Reading a nanobody interface on a DUF4176 domain-containing protein

The target is a DUF4176 domain-containing protein from Streptococcus, and the surface of interest combines a greasy groove with an acidic rim. Leucines, a phenylalanine and a tyrosine from several helices and strands line the groove, a loop rich in proline and leucine borders it, and aspartate and glutamate side chains sit around the edge. The binder is a nanobody, which reaches this surface mainly through its three CDR loops. Both chains are numbered sequentially from their first residue.

Target sequence: MQNEWLLMLKGALKSLQIADADIEFLESLALVFSGHPDVFTACHLAYLDEEKAYQYHPIIGASYEFTFDYDLGKVTISRPDGQLDLSLPLFQAFLSYVDLLFGKIYPLGSIVELDKELLPEELVASFARENMDFNVVITGRRALVNNQTAYADYIGYVWPYGMDFETQPLLISNLFVKRVISEGYTDARDKHYCDEELRRAYFYDKIFSTLYPKGEIYED

Starting nanobody: QVQLQESGGGLVQAGGSLRLSCAVSGSIVRRYAMDWYRQAPGKQRELVASLVNKALTNYADSVKGRFTITRDNAKNTVYLQMNSLKPEDTAVYYCHAFLIRGVTPPDGLEYWGQGTQVTVSS

Backbone model:
């Protein structure tokens, strides 16, 4: 399955007219992001917040340095054995494909803690009054939104209240998950559903996460 | 509750300039992809400009090189600088926000302003 996702990513990058040597570099980076969701999150947030740089220095494996130039509209991605430059629109397209193909899809019933800096202010105040962590239970995954043109990673409800007549669902992305408290049940049927319906079908239909607003690059 | 308030519209001669503002209240502007749409009488609403950050912007072909979208995070405001205005730019201009960073109930994914009229006389 991971080899299939890499082949699909390679095809997408070729369709974006990215050179073969740069594709090979980006395939390696995609595997790093897949294995380290915190690195993917931190890199993505640095880009969105217009930070000038982001650095990843693992104990084992290659270091990566991202240098963003928002006046020239490019990022330089460096590691010990090479570097590449991408336009920022191409970098966003790359991140959107990595998220789609390699992003985590936690099982239904998983309980996750959210980063409180990302919650609505009234929800934060509600949790503070009850001295609670910012936990949600995942009840839906990659739900179609925006007239079925994009997906939200999760639908969830505040733990421990869950869904009842007076609670509201929340749309949540992996970007805002601080940690997983408990993973829900999963089996081969769930894996097949995720792989076929939530990854492959969305890839071919060009349905991306709401985190990546569509632009000219995504249009055929 | 999130609100988008447009201002800066009005009547201007062809070749002139206007700057539209969209003030965001109830949330932080950088959480959103910010867009300007316009709708001329008898036409469908069309995208004019969009912004995710200062380096990731997009423009309709009809306004490229004349219009510039910018964001001021400290003022929680998005702007549309419109130069070399033409009569065909006459429309109601709408600010639009689509959430790209945050957690929200489904009805918090997007917001629209009420619009501001821009009229370009020949």
């Amino acid at each position: 399955m991971q080899n299939e996702w890499l082949l699909m990513l390679k095809g997408a990058l070729k369709s974006l007219q990215i050179a073969d040597a740069d594709i090979e570099f980006l395939e390696s980076l995609a595997l790093v992001f897949s294995g380290h969701p915190d690195v993917f999150t931190a890199c993505h947030l640095a880009y969105l917040d217009e930070e000038k740089a982001y650095q990843y220095h693992p104990i084992i494996g290659a270091s990566y340095e991202f240098t963003f130039d928002y006046d020239l509209g490019k990022v330089t991605i460096s590691r010990p054995d090479g570097q590449l430059d991408l336009s920022l629109p191409l970098f966003q397209a790359f991140l959107s494909y990595v998220d789609l193909l390699f992003g985590k899809i936690y099982p239904l019933g998983s309980i996750v803690e959210l980063d409180k800096e990302l919650l609505p202010e009234e929800l934060v105040a509600s949790f503070a009054r009850e001295n609670m962590d910012f936990n949600v239970v995942i009840t839906g995954r990659r739900a179609l939104v925006n007239n079925q043109t994009a997906y939200a990673d999760y639908i969830g409800y505040v733990w421990p209240y869950g869904m009842d007549f007076e609670t509201q669902p929340l749309l949540i992305s992996n970007l805002f998950v601080k940690r997983v408290i408990s993973e829900g049940y999963t089996d081969a049927r769930d894996k097949h559903y995720c792989d076929e319906e939530l990854r492959r079908a969305y890839f071919y239909d060009k349905i991306f996460s709401t985190l990546y607003p569509k632009g000219e690059i995504y249009e055929d | 509750q999130v609100q988008l308030q447009e201002s800066g519209g009005g009547l201007v001669q062809a070749g002139g300039s206007l700057r539209l503002s969209c003030a965001v209240s109830g949330s932080i502007v950088r959480r959103y992809a910010m867009d300007w749409y316009r709708q001329a009488p008898g036409k469908q609403r069309e995208l004019v400009a969009s912004l995710v950050n200062k380096a990731l912007t997009n423009y309709a072909d009809s306004v490229k090189g004349r219009f510039t979208i910018t964001r001021d995070n400290a003022k929680n405001t998005v702007y549309l600088q419109m130069n070399s205005l033409k009569p065909e730019d006459t429309a109601v201009y709408y600010c639009h926000a689509f959430l790209i960073r945050g957690v929200t109930p489904p009805d918090g994914l997007e917001y629209w302003g009420q619009g501001t009229q821009v009229t370009v006389s020949s």

In the starting model, binder R30 and R101 form salt bridges with target D49. CDR2 lies over Y47, E50, Y70 and P89, while CDR3 runs along the strand L170 to I172 and reaches L114, L119 and F176. Everything below, structures and outcomes alike, is computed by a structure prediction model, and no experiment has checked it. Each candidate is compared with the running best, which at first is the starting nanobody.

The first candidate carries R30I in CDR1 and T104S in CDR3. The interface with the target after these mutations is plausibly less stable, so the running best stays. I30 hardly reaches D49, where R30 had a salt bridge, while S104 keeps the backbone pairing with L171. Losing a positive charge beside an acid may explain the result, though the two mutations are not separated.

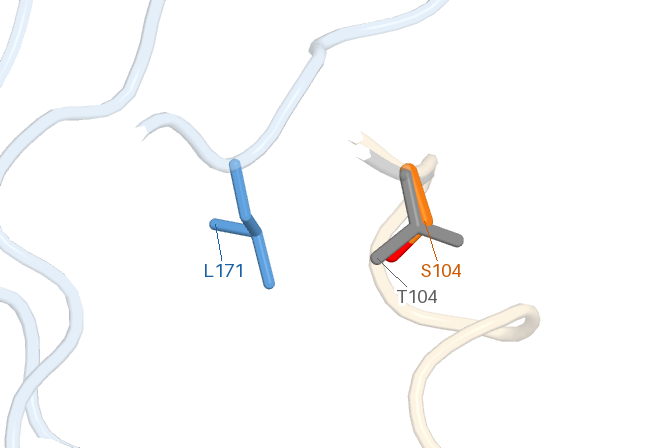
Close-up of T104S beside target L171, with the old side chain gray, the new one orange and the target blue. Throughout, dashed lines are the polar contacts of just the one model drawn; the text follows the consensus of the predictions, so the two can differ.

The next candidate combines A33I in CDR1 with A55T in CDR2. The model says the pair greatly weakens the interface with the target, and the running best is kept. A33 rests on P213 and A55 on Y70 beforehand; afterwards the model finds no placement it trusts, so new contacts cannot be read. Perhaps the bulkier side chains fit poorly, but neither is tested alone.

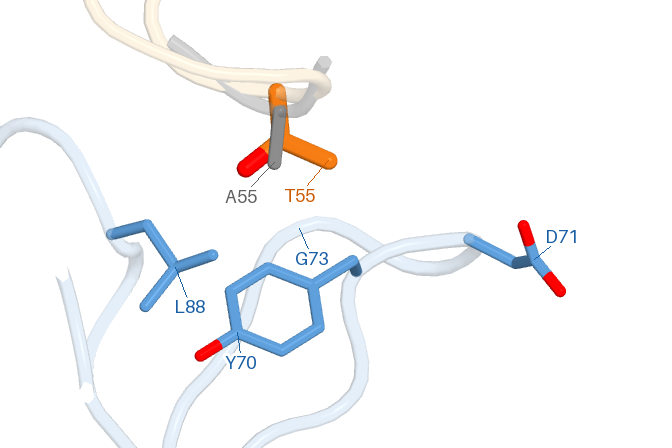
Close-up of A55T with target residues Y70, D71, G73 and L88.

A55L in CDR2 is now paired with F98L in CDR3. Predicted affinity for the target after both mutations: much reduced. The running best is unchanged. A55 touches Y70 and F98 touches N146 and T210 in the running best, but the new complex has no reliable pose. Extra bulk at 55 may again be a problem, although F98L could equally be responsible.

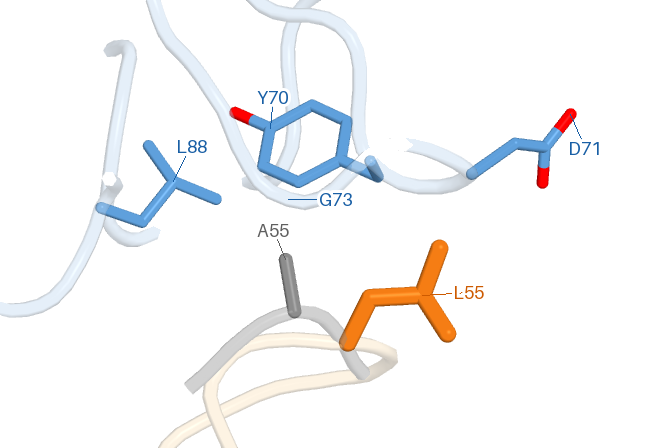
Close-up of A55L with target residues Y70, D71, G73 and L88.

Two prolines enter CDR3 in the next candidate, L99P and T104P. The thing to know about this pair is that it is predicted to weaken the interaction with the target severely, and it is not carried forward. L99 has only slight contact with T210, whereas T104 pairs backbone to backbone with L171. Proline stiffens the chain, which may disturb that pairing, but the variant's pose is too uncertain to show it.

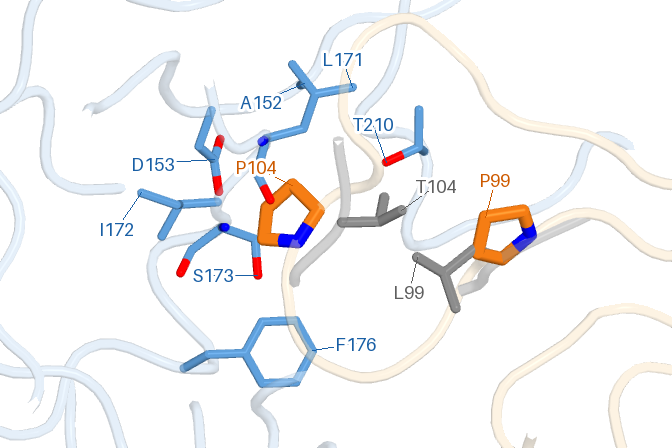
Close-up of T104P and L99P, laid onto the earlier design's pose, near target residues L171, S173 and T210.

Here N53D and N58D, both in CDR2, are examined. Binding to the target is predicted to be diminished by them, and the running best remains. D53 still hydrogen-bonds to Y47, but no longer to its backbone, and its packing against E50 goes. D58 loses the contact N58 has with E216. New negative charges near E50 and E216 probably repel, which fits both positions without showing which matters more.

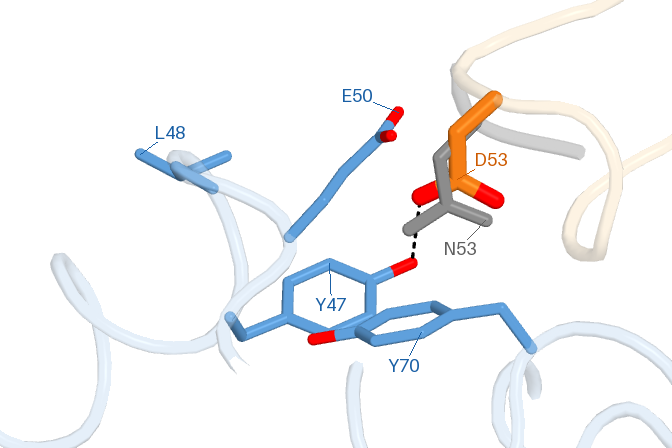
Close-up of N53D with target residues Y47, L48, E50 and Y70.

Now, when it comes to F98Y with V103A, both in CDR3, binding to the target gets much worse in the model's prediction, and the running best holds. V103 sits among L114, L119, L170 and F176, and F98 lies against N146 and T210. Alanine would probably fill that greasy pocket less well than valine. The model offers no dependable pose, and F98Y may contribute too.

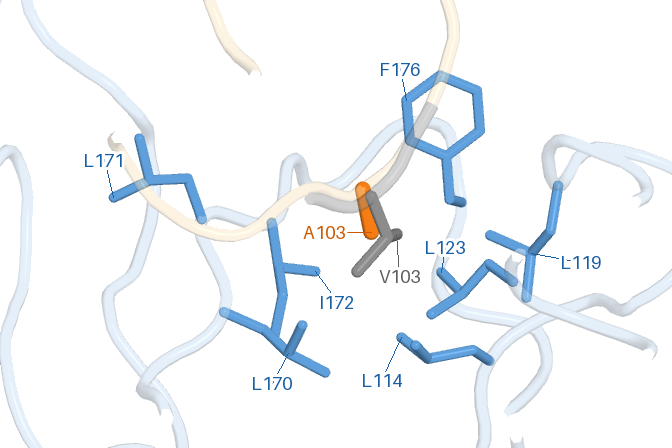
Close-up of V103A with target residues L114, L119, L170 and F176 among those drawn.

The next candidate has V52F in CDR2 and G102L in CDR3. The interface with the target is plausibly more stable after these mutations, and this candidate becomes the running best. V52 touches only P213; F52 covers L48, L211, Y212 and P213. G102 makes slight contacts, while L102 packs on A152, L171, I172 and T210, and its backbone bonds with S173. The larger nonpolar side chains probably bury more greasy surface, though their shares of the gain are unknown.

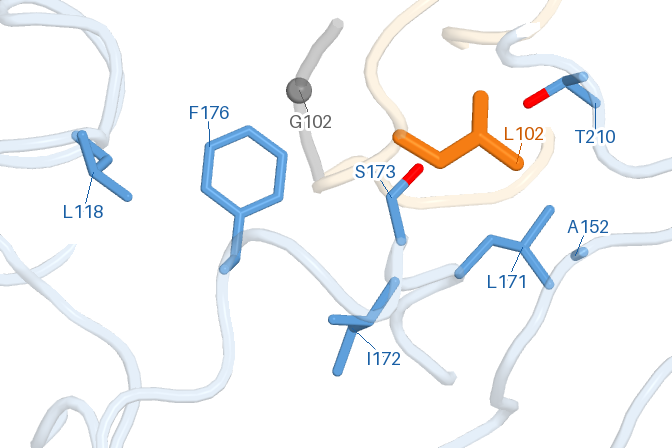
Close-up of G102L with target residues A152, L171, I172, S173 and T210 among those drawn.

From this new running best, L102F and P105K change CDR3. The model says they greatly weaken the interface with the target, and they are dropped. F102 keeps every listed contact of L102, so the contacts reveal no fault there. K105, however, only grazes Q168 and L170, where P105 packs. A charged side chain may suit that nonpolar contact poorly, but L102F is not cleared.

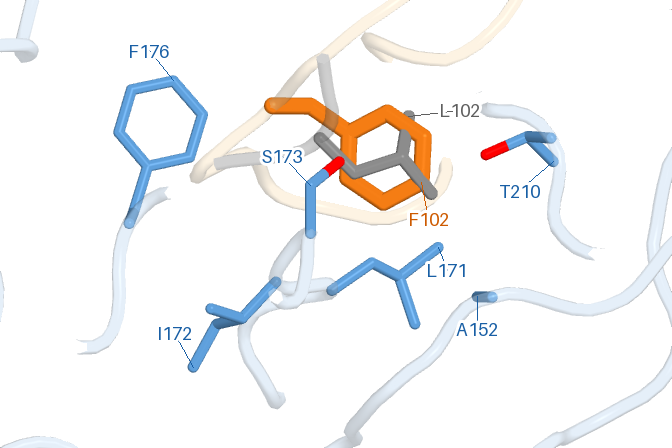
Close-up of L102F with target residues A152, L171, I172, S173 and T210 among those drawn.

R31S in CDR1 and R101L in CDR3 come next. Expected affinity for the target after the two mutations: reduced. The running best stays in place. S31 loses the salt bridge R31 makes with E122 and its packing on P120. L101 keeps F176 but gives up the salt bridge with D49, the hydrogen bond to the backbone of L48, and contact with L211. Removing two positive charges from acidic partners probably hurts, in unknown proportions.

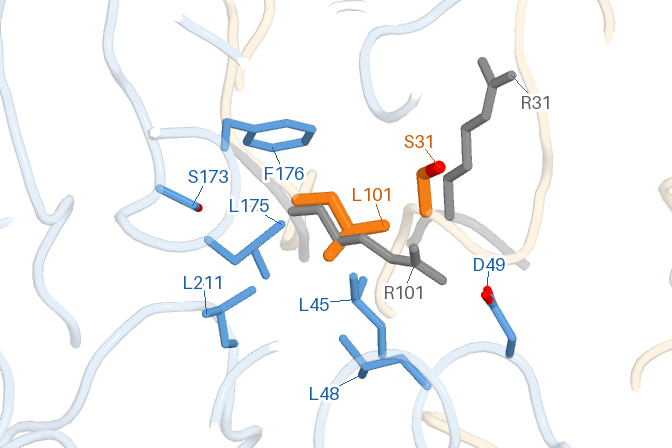
Close-up of R101L and R31S with target residues L48, D49, F176 and L211 among those drawn.

The following candidate joins N53L in CDR2 to V103I in CDR3. The thing to know about this pair is that it is predicted to strengthen the interaction with the target, and it becomes the running best. L53 packs on Y47 and E50, which N53 scarcely meets. I103 keeps V103's contacts with L119, P120, L123 and F176, adds I172, and still pairs with the backbone of L171. Greater nonpolar contact is a likely reason, shared between the two sites.

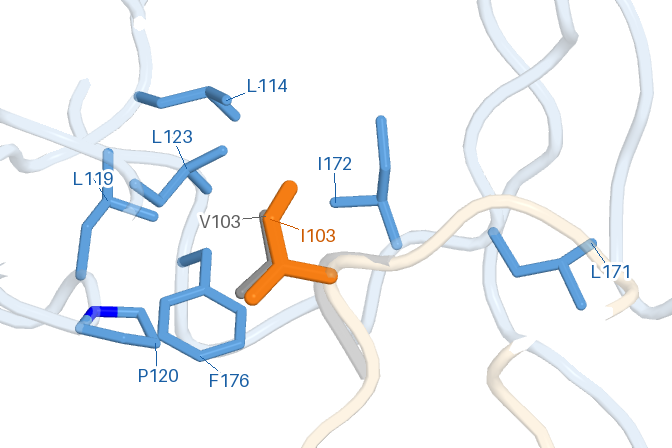
Close-up of V103I with target residues L119, P120, L123, I172 and F176 among those drawn.

Here L102Y and I103N are examined, neighbors in CDR3. Binding to the target is predicted to be greatly diminished by them, and the running best is retained. L102 and I103 are both buried against nonpolar residues, including I172. Asparagine is polar and probably a poor match for the pocket around L119, L123 and F176. The variant's pose is not trustworthy, and L102Y may share the blame.

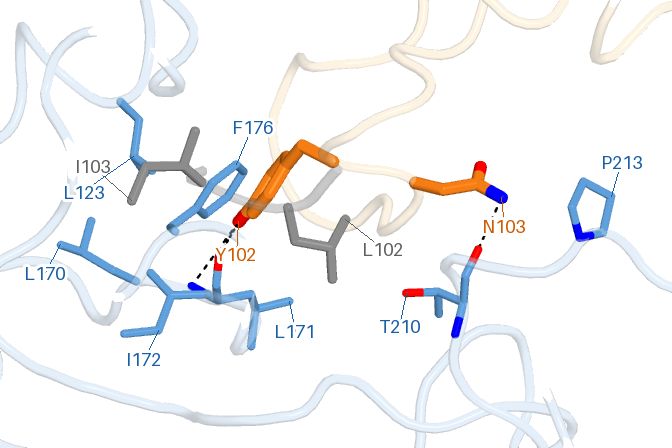
Close-up of L102Y and I103N with target residues L123, L171, I172 and F176 among those drawn.

Now, when it comes to I100P with T104N in CDR3, predicted binding to the target gets much worse, and neither mutation is carried forward. I100 packs on L211 and its backbone bonds to T210; T104 pairs with the backbone of L171. Proline's stiffness may not suit position 100. With no firm pose, the model cannot say whether either backbone bond survives, or which mutation does more harm.

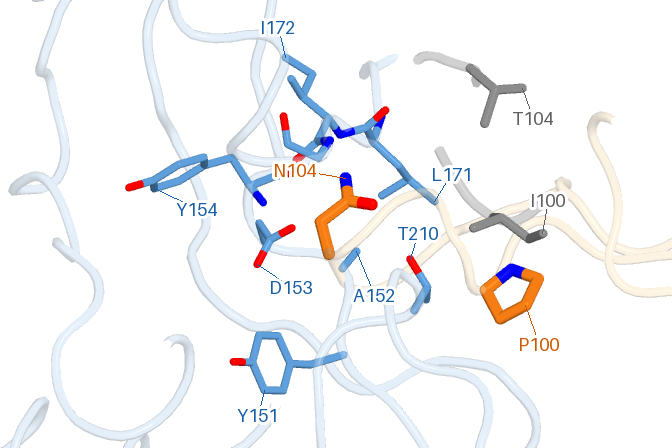
Close-up of T104N and I100P, laid onto the earlier design's pose, near target residues L171, S173 and T210.

F98W and L99V in CDR3 make up the next candidate. The interface with the target after these mutations is plausibly less stable, so the running best does not change. W98 keeps N146 but loses V145 and T210, while V99, like L99, makes only slight contact with T210. The backbone bond from I100 to T210 also disappears. Tryptophan's larger ring may fit poorly here, although L99V is changed at the same time.

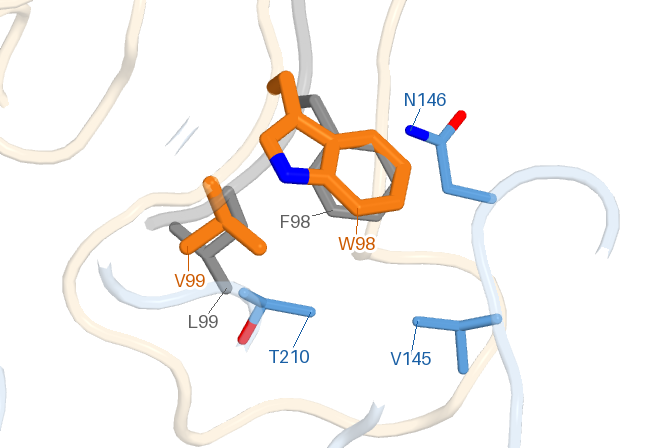
Close-up of F98W and L99V with target residues V145, N146 and T210.

K54N in CDR2 is paired with T104Y in CDR3. The model says they greatly weaken the interface with the target, and the running best is kept. K54 has a salt bridge with D71 and a backbone bond to E50, while T104 pairs with L171. Tyrosine is much larger than threonine and may crowd that strand, but the pose is unreliable and K54N could also contribute.

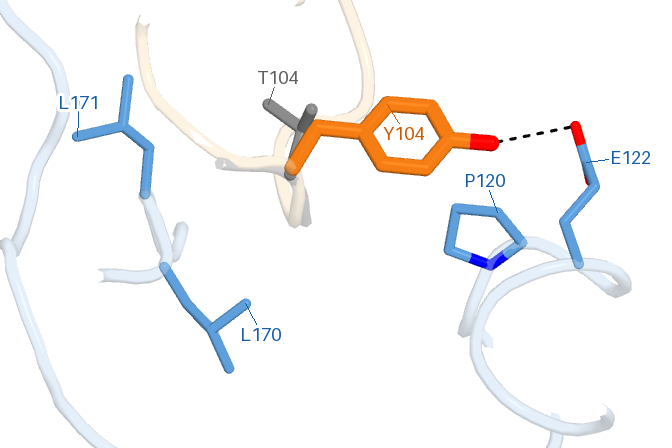
Close-up of T104Y with target residues P120, E122, L170 and L171.

The next candidate joins K54S in CDR2 to F98L in CDR3. Predicted affinity for the target after these mutations: improved. It becomes the running best. S54 gives up the salt bridge with D71, keeps the backbone bond to E50, and adds a side-chain hydrogen bond to E50, which may help offset the loss. L98 keeps N146 and T210 but drops V145. Elsewhere, D35 gains a salt bridge with K214. The separate effects remain unknown.

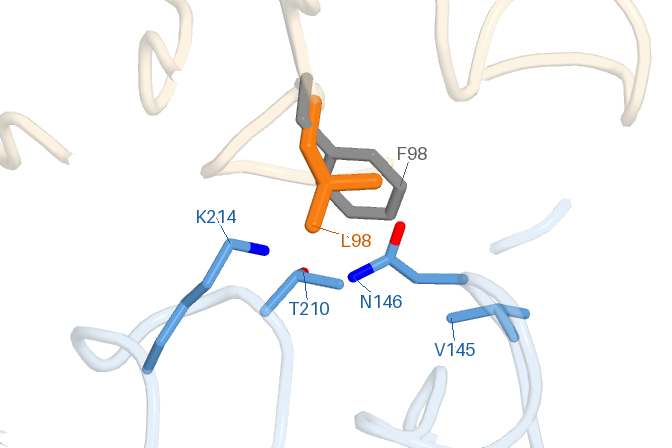
Close-up of F98L with target residues V145, N146, T210 and K214.

That candidate is the overall best, and it is predicted to be far better than the starting nanobody. It carries V52F, N53L, K54S, F98L, G102L and V103I.

Final nanobody: QVQLQESGGGLVQAGGSLRLSCAVSGSIVRRYAMDWYRQAPGKQRELVASLFLSALTNYADSVKGRFTITRDNAKNTVYLQMNSLKPEDTAVYYCHALLIRLITPPDGLEYWGQGTQVTVSS

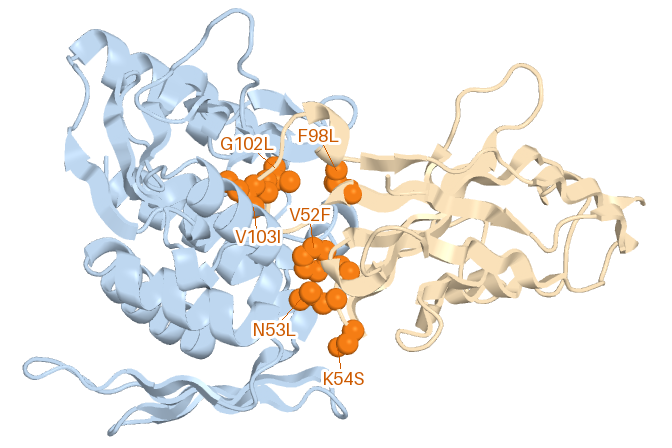
The whole final complex, with the target pale blue, the binder pale orange and the side chains that differ from the start shown as orange spheres.

What does this target want from a binder? The predictions favor nonpolar side chains at 52, 53, 102 and 103. F52 covers L211 to P213, L53 meets Y47 and L48, L102 lies along L171 and I172, and I103 fills the pocket around L119, L123 and F176. At 103, alanine and asparagine both appear in candidates that fare much worse. At 102, leucine is the safest choice; phenylalanine and tyrosine appear only in poor candidates, each with a partner mutation.

Arginine at 101 suits D49, and arginine at 30 suits the acidic rim, where it pairs with E50 in the final model. Near E50 and E216, added acids are best avoided. Serine at 54 is favored beside E50, so the lysine bridge to D71 is not essential.

Keep threonine at 104, because every candidate that changes it does worse, though never alone. Be wary of bulk at 33 and 55, proline at 99, 100 and 104, and lysine at 105. Position 98 is less settled: leucine appears in one very poor candidate and in the best one, so its value may depend on its partners. Since every candidate changes two residues, single mutations would be the natural next test.